# A nanobody against the antitoxin YdaS

Our target was the bacterial antitoxin YdaS, from an uncultured Caudovirales phage: MSMPKREFVSPAQAVIEAFGTNAEVARIISVSKSTITRWGYDKANKGTDGRVPQKYWPTLLDAARKRKIKLNVRDLAGL

Our starting binder was a nanobody of 122 residues: QVQLVESGGGLVQAGGSLRLSCAASGSISSIWLLGWYRQAPGKQRELVAVIVPSGERHYADSVEGRSTISSDNAKNTVYLQLSSLKPEDTAVYYCNALVRVSPVRRDYQDYWGQGTQVTVSS

Co-folded model of the target and the binder:
Amino acid sequence: MSMPKREFVSPAQAVIEAFGTNAEVARIISVSKSTITRWGYDKANKGTDGRVPQKYWPTLLDAARKRKIKLNVRDLAGL
Amino acid sequence: QVQLVESGGGLVQAGGSLRLSCAASGSISSIWLLGWYRQAPGKQRELVAVIVPSGERHYADSVEGRSTISSDNAKNTVYLQLSSLKPEDTAVYYCNALVRVSPVRRDYQDYWGQGTQVTVSS
Repeated sequence: MSMPKREFVSPAQAVIEAFGTNAEVARIISVSKSTITRWGYDKANKGTDGRVPQKYWPTLLDAARKRKIKLNVRDLAGL
Repeated sequence: QVQLVESGGGLVQAGGSLRLSCAASGSISSIWLLGWYRQAPGKQRELVAVIVPSGERHYADSVEGRSTISSDNAKNTVYLQLSSLKPEDTAVYYCNALVRVSPVRRDYQDYWGQGTQVTVSS
């Protein structure tokens, strides 16, 4: 029996894909586009290893709901 | 402001159980989310369990089936029940609250407890 191998999709990537671009995500949460890009970086490079900081979760979820985009807490938490 | 105080950590043998508690005080009506993280030596802090605004509970894969997050709203306390403990569960466990800190703006801030050590011996 072989188990299907799912490609890892980080919370940061899931958010970017949900809203389309780094620039759009940056507009939604009022940060620079480079801040969004750094989510993909490790901590040594001022990133978050693909994680979305929790302080942005409520705003992102509200924006997704208003736009009828599928995005939930499980996607943001990487669960 | 929100203050979080954890308790219930300790030394336990593999296969054992612990219940961690987190008492919240202060501006608790502004809490949007409550959860538990843990950090083992040399590792990143990782999410263990969370209660979201809908009331749903979510767990990291590493503890799924072996943990239960619950709350007692009358006591402003959230619990993490851990069972079937393994040495890999050894970590400092932190209570976390995401709090709306501005009634005008959508500004949120994380608040953290001081942490409680869980040590699982083989």

The site lay on a largely helical surface in the target's C-terminal half. At the outset, the binder's CDR3 met the target around Gln54, Lys55 and Pro58. CDR1 lay against the target's Trp57, Pro58 and Leu61, CDR2 reached its Val73 and Arg74, and framework residues also took part. Residues are numbered sequentially along each chain, with no antibody numbering scheme.

Nothing here was measured: the structures were predicted by computer, and each outcome was calculated from the modelled interface. A script chose the substitutions, and each mutant was compared with the parent, meaning the best design up to that point.

## CDR3 and the helix around Pro58

We began in CDR3 with p.Arg106Pro, and next to the parent this mutant was predicted to bind better. The binder's arginine had formed a salt bridge with the target's Asp62, but it also sat near the like charge of the target's Lys66. Proline only grazed the target's Thr59. Relief from that repulsion, or a stiffer loop, may have outweighed the lost salt bridge. This mutant became the parent.

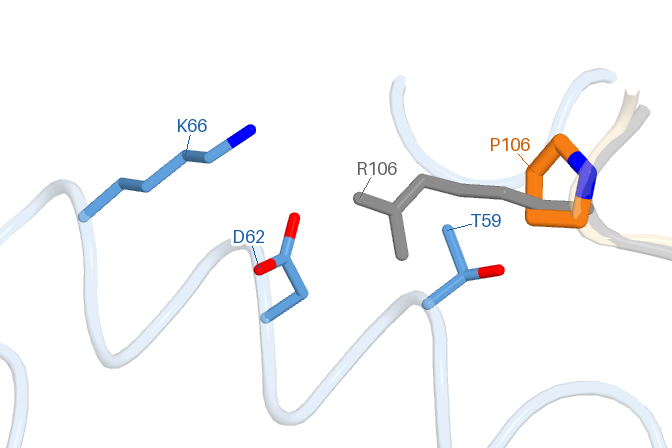
The p.Arg106Pro site with target Thr59, Asp62 and Lys66, showing the old side chain in gray, the new one in orange and target residues in blue. Dashes in these pictures mark polar contacts in a single prediction; some don't hold up in repeat predictions, and the text doesn't count them.

The predicted effect of p.Leu98Asn, also in CDR3, was much weaker binding. The binder's leucine had packed against the target's Gln54 and Pro58. The mutant could not be placed reliably on the target, so we had no new contacts to read. Plausibly, a smaller, polar amide was a poor replacement for hydrocarbon against a proline ring. The parent stayed.

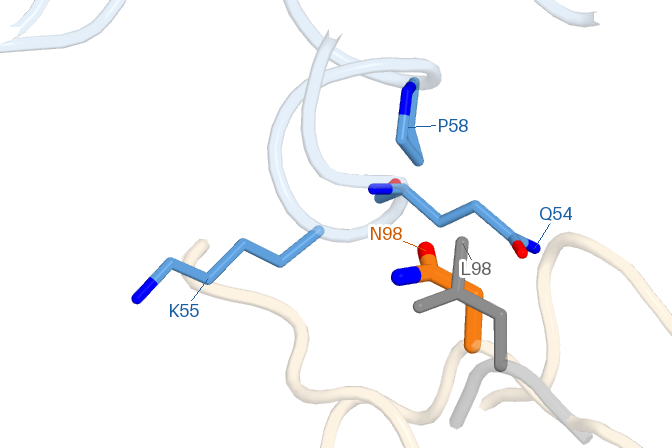
The p.Leu98Asn site with target Gln54, Lys55 and Pro58.

## CDR2 and its neighbours

When p.Ser54Asp was introduced into the binder's CDR2, predicted binding improved. Neither the serine nor the aspartate touched the target consistently, so the contacts did not explain the gain. A negative charge might have suited a target rich in lysine and arginine, but that was conjecture. We carried the substitution forward.

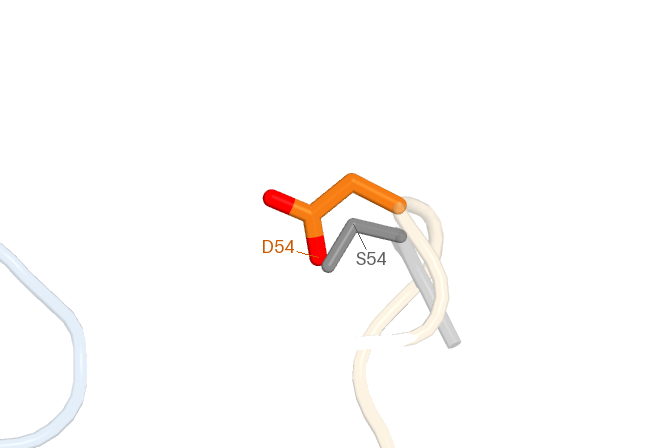
The p.Ser54Asp site, with no target residue near enough to draw.

With p.Leu33Phe in CDR1, p.Val52Thr in CDR2 and p.Asp110Gly in CDR3 together, computed binding went down sharply. The binder's Leu33 had rested on the target's Gln54 and Trp57, whereas the bulkier phenylalanine found no steady contact. Threonine still packed on the target's Val73, as valine had, but glycine lost the aspartate's hydrogen bond to the target's Gln54.

Elsewhere, the binder's Leu34 settled against the target's Gln54 and Trp57, and its Val50 against Val73. Meanwhile, the binder's Tyr37 and Tyr108 stopped packing on the target's Gln54 and Lys55, respectively. Disturbance around that glutamine was a plausible cause, though we could not single out one substitution. None was kept.

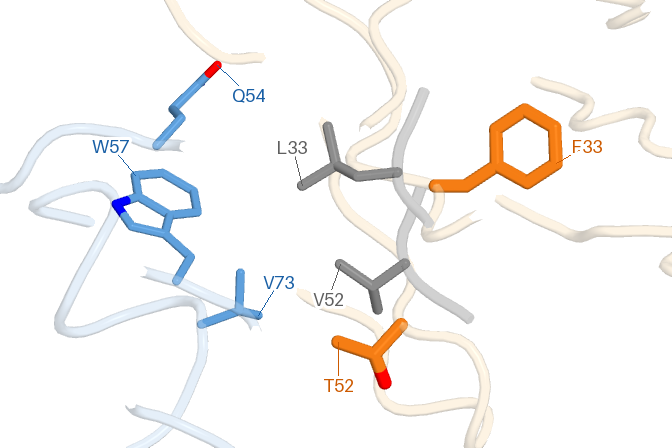
The p.Val52Thr and p.Leu33Phe sites with target Gln54, Trp57 and Val73.

For the mutant combining p.Pro53Asn and p.His58Ala in CDR2 with p.Val101Ile in CDR3, modelled engagement with the target intensified. Binder positions 53 and 101 made no lasting contact before or after. The binder's His58 had packed on the target's Val73 and Arg74, and alanine kept only Arg74.

The interesting changes came at neighbouring residues. The binder's Glu56 now packed on the target's Val73 and hydrogen-bonded to its backbone, and the binder's Trp32 gained contact with the target's Trp57, although Tyr37 of the binder lost its packing on Gln54. A smaller side chain at 58, or a backbone freed from proline at 53, may have let CDR2 settle differently. The credit belonged to the set, and all three entered the parent.

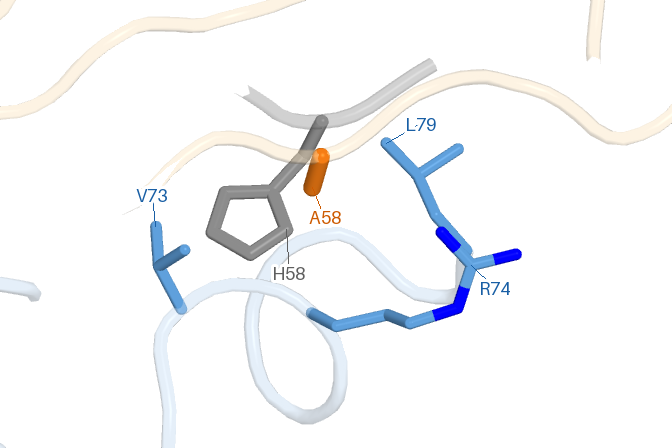
The p.His58Ala site with target Val73, Arg74 and Leu79.

## Along CDR3

When we put p.Asp107Glu into the binder, predicted affinity held. The substitution kept the negative charge and added a methylene group, and neither side chain engaged the target steadily. We stayed with the parent.

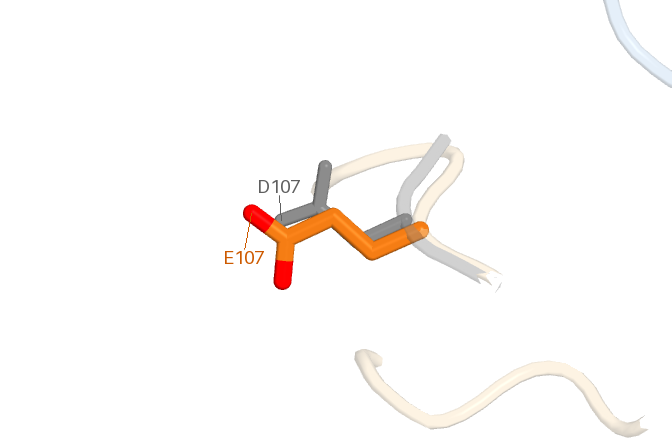
The p.Asp107Glu site, with no target residue in drawing range.

Next to the parent, the p.Gln109Lys mutant bound about equally well in the model. This position lay between the binder's Tyr108 and Asp110, both of which touched the target, yet it had no stable contact of its own as glutamine or lysine. The added charge apparently mattered little, and it was not adopted.

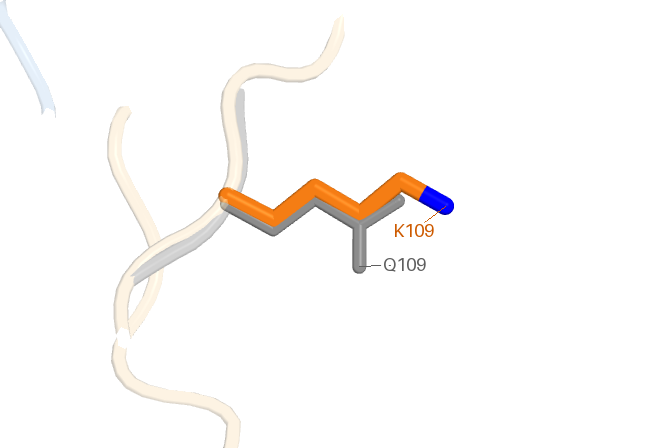
The p.Gln109Lys site, with no target residue close enough to show.

## Around the target's Val73 and Arg74

The predicted effect of p.Val52Ile and p.Tyr59Leu in CDR2, together with p.Asp110Tyr in CDR3, was weaker binding. Isoleucine preserved the packing on the target's Val73. The binder's Tyr59 had only brushed the target's Arg74 and Leu79, while Leu59 made a backbone hydrogen bond to Arg74. Tyrosine at 110, however, lost the hydrogen bond to the target's Gln54, and the binder's Tyr108 came away from the target's Lys55.

New packing of the binder's Leu33 on Gln54 and Glu56 on the target's Asn72 apparently did not compensate. Position 110 was a reasonable suspect, but this mutant could not isolate it. We kept the parent.

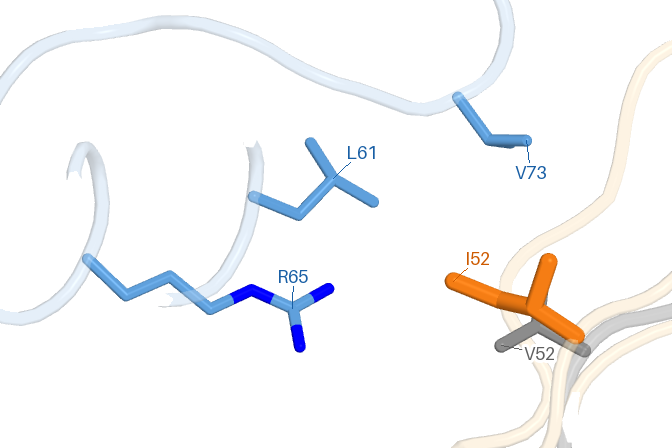
The p.Val52Ile site with target Leu61, Arg65 and Val73.

When p.Arg57Lys was introduced into CDR2, modelled binding held steady. The arginine had no consistent contact, and the lysine barely reached the target's Val73. Exchanging one long, positive side chain for another at the margin seemed to change little, so the parent remained.

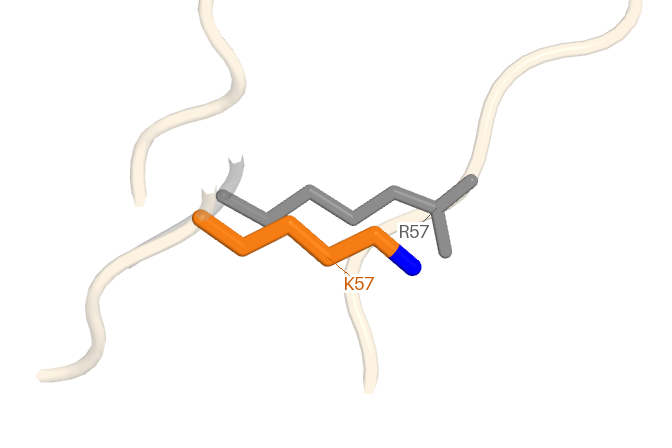
The p.Arg57Lys site, with no target residue drawn.

With p.Tyr59Lys in CDR2 plus p.Leu98Glu and p.Tyr108Gly in CDR3, predicted binding dropped steeply. No trustworthy pose emerged. In the parent, the binder's Tyr59 was marginal, but Leu98 packed on the target's Gln54 and Pro58, and Tyr108 on its Lys55 and Pro58. Putting a charge at one position and removing the ring from the other probably stripped away much of the nonpolar cover over that proline. The individual shares were unknown, and we discarded the set.

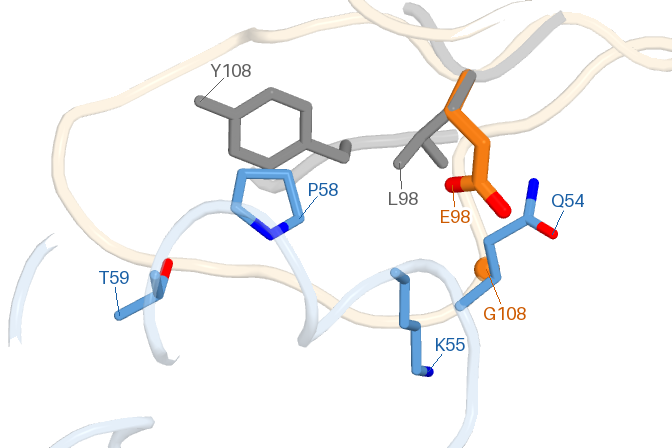
The p.Leu98Glu and p.Tyr108Gly sites, laid onto the parent's pose, with target Gln54, Lys55, Pro58 and Thr59.

## The CDR1 loop

With p.Ile28Thr, engagement with the target was expected to remain steady. Neither residue made a regular contact, which would explain why trading a hydrophobic side chain for a polar one had so little effect. We did not carry it forward.

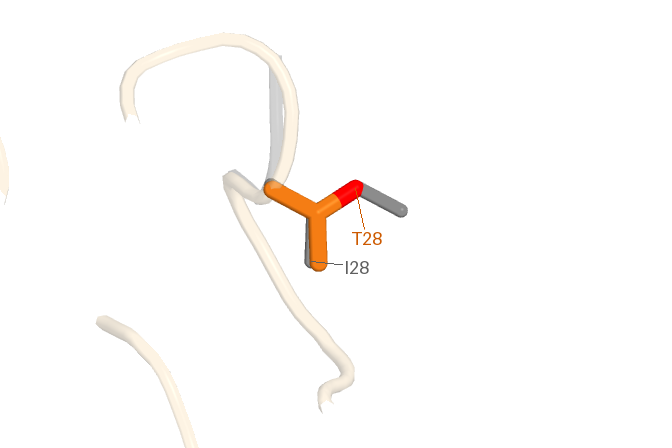
The p.Ile28Thr site, with no target residue near enough to appear.

When we put p.Ser30Asn into the same loop, computed affinity also held. Both small polar residues stayed clear of steady contact, unlike the binder's nearby Trp32 and Leu33. The parent was unchanged.

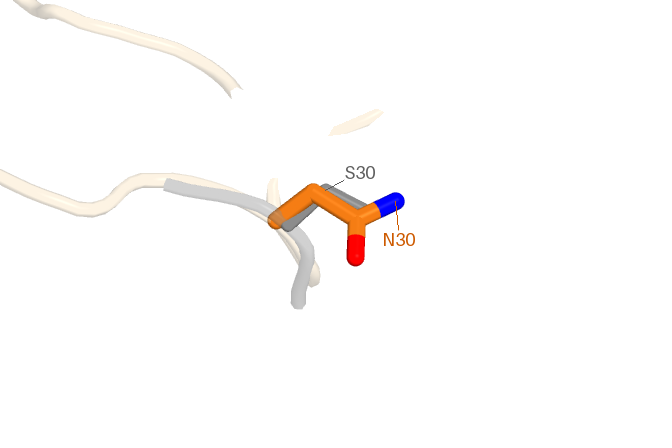
The p.Ser30Asn site, with no target residue within drawing distance.

## Around the target's Gln54 and along the rim

Next to the parent, the p.Leu98Phe mutant was predicted to bind far worse. On a quick look this was surprising, because phenylalanine kept leucine's packing on the target's Gln54 and Pro58 and added Lys55. But the binder's Tyr37 and Asn96 lost their hydrogen bonds to Gln54, and its Tyr108 lost contact with Lys55. The larger ring seemed to make its own contacts at its neighbours' expense, which suggested that hydrophobicity alone was not enough here. Leucine stayed.

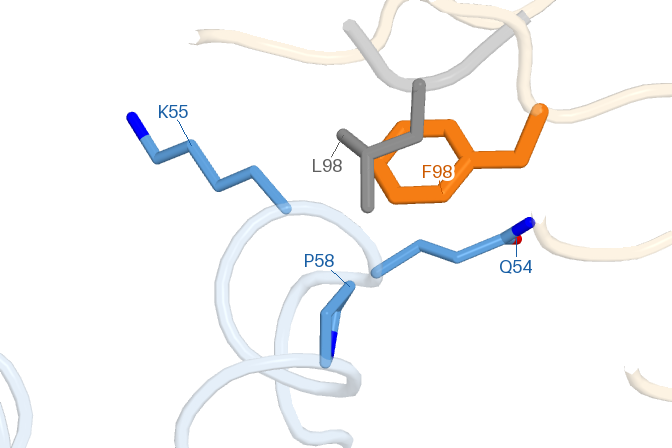
The p.Leu98Phe site with target Gln54, Lys55 and Pro58.

The computed effect of p.Asp110Asn was that binding became neither stronger nor weaker. Asparagine, close to aspartate in shape but uncharged, kept the hydrogen bond to the target's Gln54. We inferred that the charge was dispensable as long as that bond survived. The parent retained its aspartate.

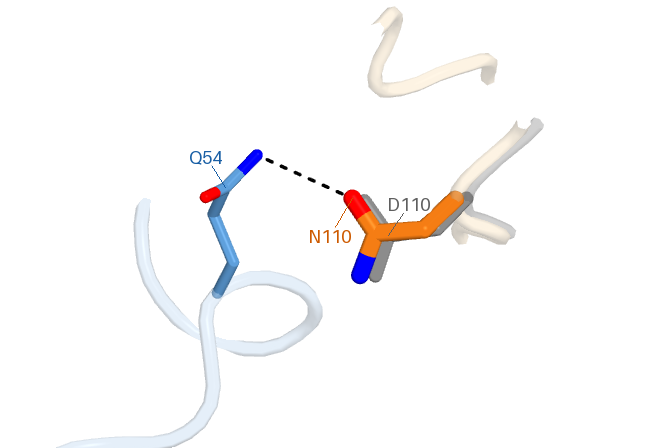
The p.Asp110Asn site with target Gln54.

When p.Leu98Tyr was introduced, predicted binding declined severely. Where leucine had fitted against the target's Gln54 and Pro58, tyrosine left us without a dependable pose. As with phenylalanine, the ring may have been too bulky, this time with a hydroxyl to accommodate as well. We set it aside.

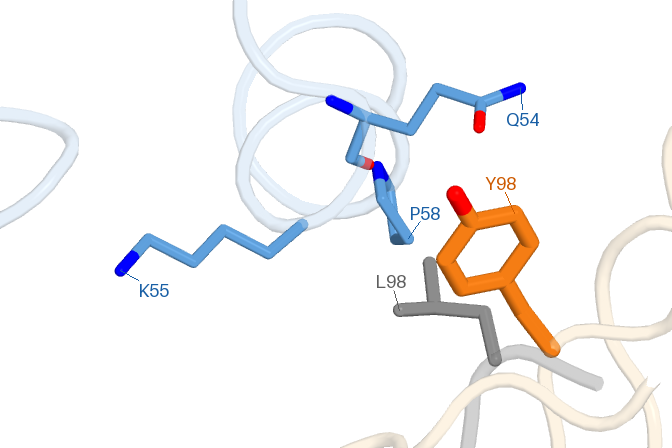
The p.Leu98Tyr site with target Gln54, Lys55 and Pro58.

With p.Tyr59Arg, at the rim in CDR2, computed binding stayed put. Tyrosine had skimmed the target's Arg74 and Leu79, and arginine skimmed only Leu79, which the binder's Ala58 now packed against too. Such light contact was apparently easy to replace. The parent stood.

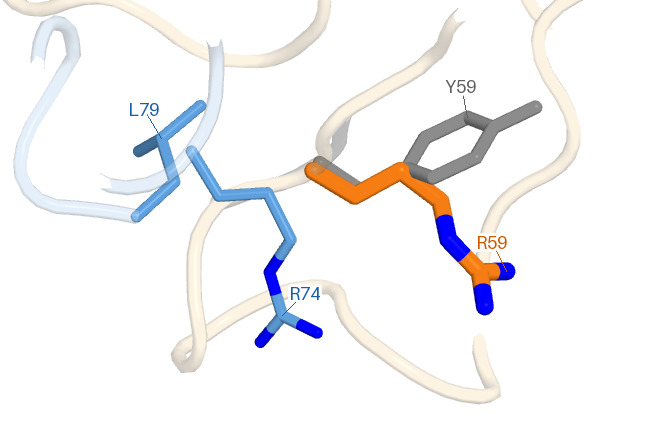
The p.Tyr59Arg site with target Arg74 and Leu79.

Then p.Leu98Asn came up again, now in the current parent, and modelled engagement with the target faded by a wide margin. This time there was a pose to inspect. Asparagine made only glancing contact with the target's Gln54, Lys55 and Pro58, in place of leucine's packing on Gln54 and Pro58. That supported the idea that it filled the space poorly, and leucine was retained.

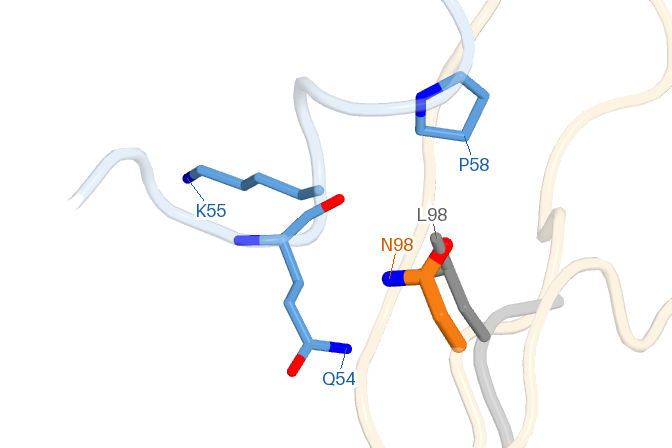
The p.Leu98Asn site in the current parent, with target Gln54, Lys55 and Pro58.

When we put p.Ala58Gly into CDR2 along with p.Leu98Met and p.Pro106Ile in CDR3, predicted affinity fell a long way. Glycine reduced the packing on the target's Arg74 to a light touch there and on Leu79. Isoleucine lost proline's faint contact with the target's Thr59. Methionine, like phenylalanine, packed on the target's Gln54, Lys55 and Pro58, and again the binder's Tyr108 left Lys55.

CDR2 did gain contacts: the binder's Glu56 packed on the target's Asn72 and formed a salt bridge with Arg74, and its Arg57 made a backbone hydrogen bond to that same arginine. These were apparently not enough. The loss fitted the pattern at position 98, although methionine was never tested alone. We kept none of the three.

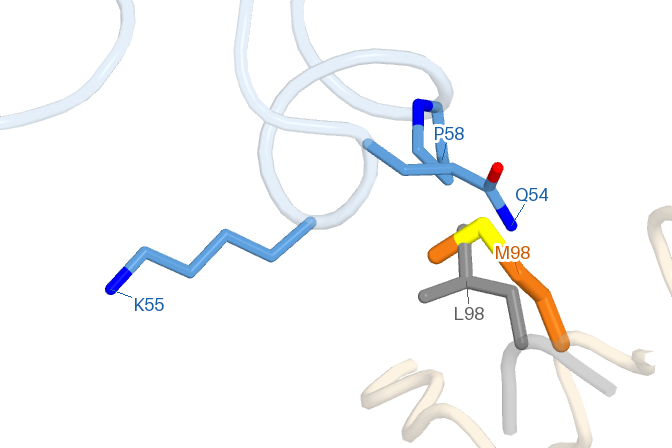
The p.Leu98Met site with target Gln54, Lys55 and Pro58.

## The interface as a whole

The best design carried p.Pro53Asn, p.Ser54Asp, p.His58Ala, p.Val101Ile and p.Arg106Pro. It was predicted to bind far better than the starting nanobody, with a confidently modelled interface.

Its sequence was: QVQLVESGGGLVQAGGSLRLSCAASGSISSIWLLGWYRQAPGKQRELVAVIVNDGERAYADSVEGRSTISSDNAKNTVYLQLSSLKPEDTAVYYCNALVRISPVRPDYQDYWGQGTQVTVSS

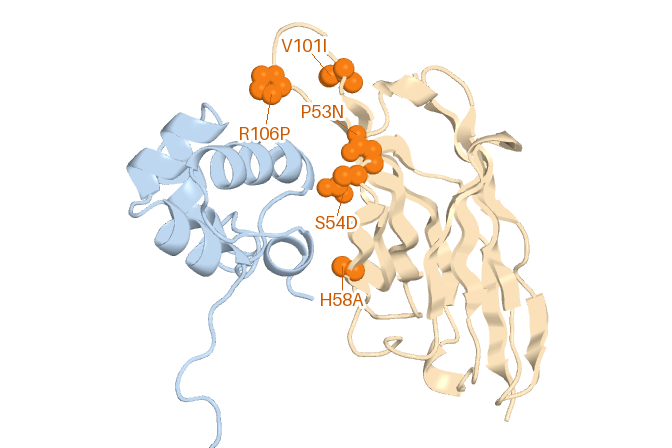
The whole final complex, with the target in pale blue, the binder in pale orange and side chains that differ from the start as orange spheres.

So what did this target want? Above all, the predictions favored leucine at binder position 98, against the target's Gln54 and Pro58. Asparagine, phenylalanine and tyrosine each did much worse, so both size and nonpolar character seemed to matter. Around it, the favored arrangement had the binder's Tyr37, Asn96 and Asp110 hydrogen-bonding to Gln54, with asparagine equally acceptable at 110. The binder's Tyr108 lay on the target's Lys55 and Pro58, and every mutant that lost the Lys55 contact fared worse.

Nonpolar packing extended the modelled interface. The binder's Trp32 covered the target's Trp57, Pro58 and Leu61, with Leu33 also on Trp57. Its Val50 and Val52 met Val73, its Ala58 met Arg74, and its Leu47 met Ala77 and Leu79. Acidic side chains complemented the target's arginines, with the binder's Glu56 paired to Arg65 and Glu64 to Arg74, although neither was tested by substitution.

At the edges, the predictions favored proline over arginine at binder position 106, near the target's Lys66, and aspartate over serine at 54. They were indifferent to the single changes tried at 28, 30, 57, 59, 107 and 109. What they argued against most consistently was disturbing the fit around the target's Gln54 and Pro58, even in exchange for new contacts elsewhere.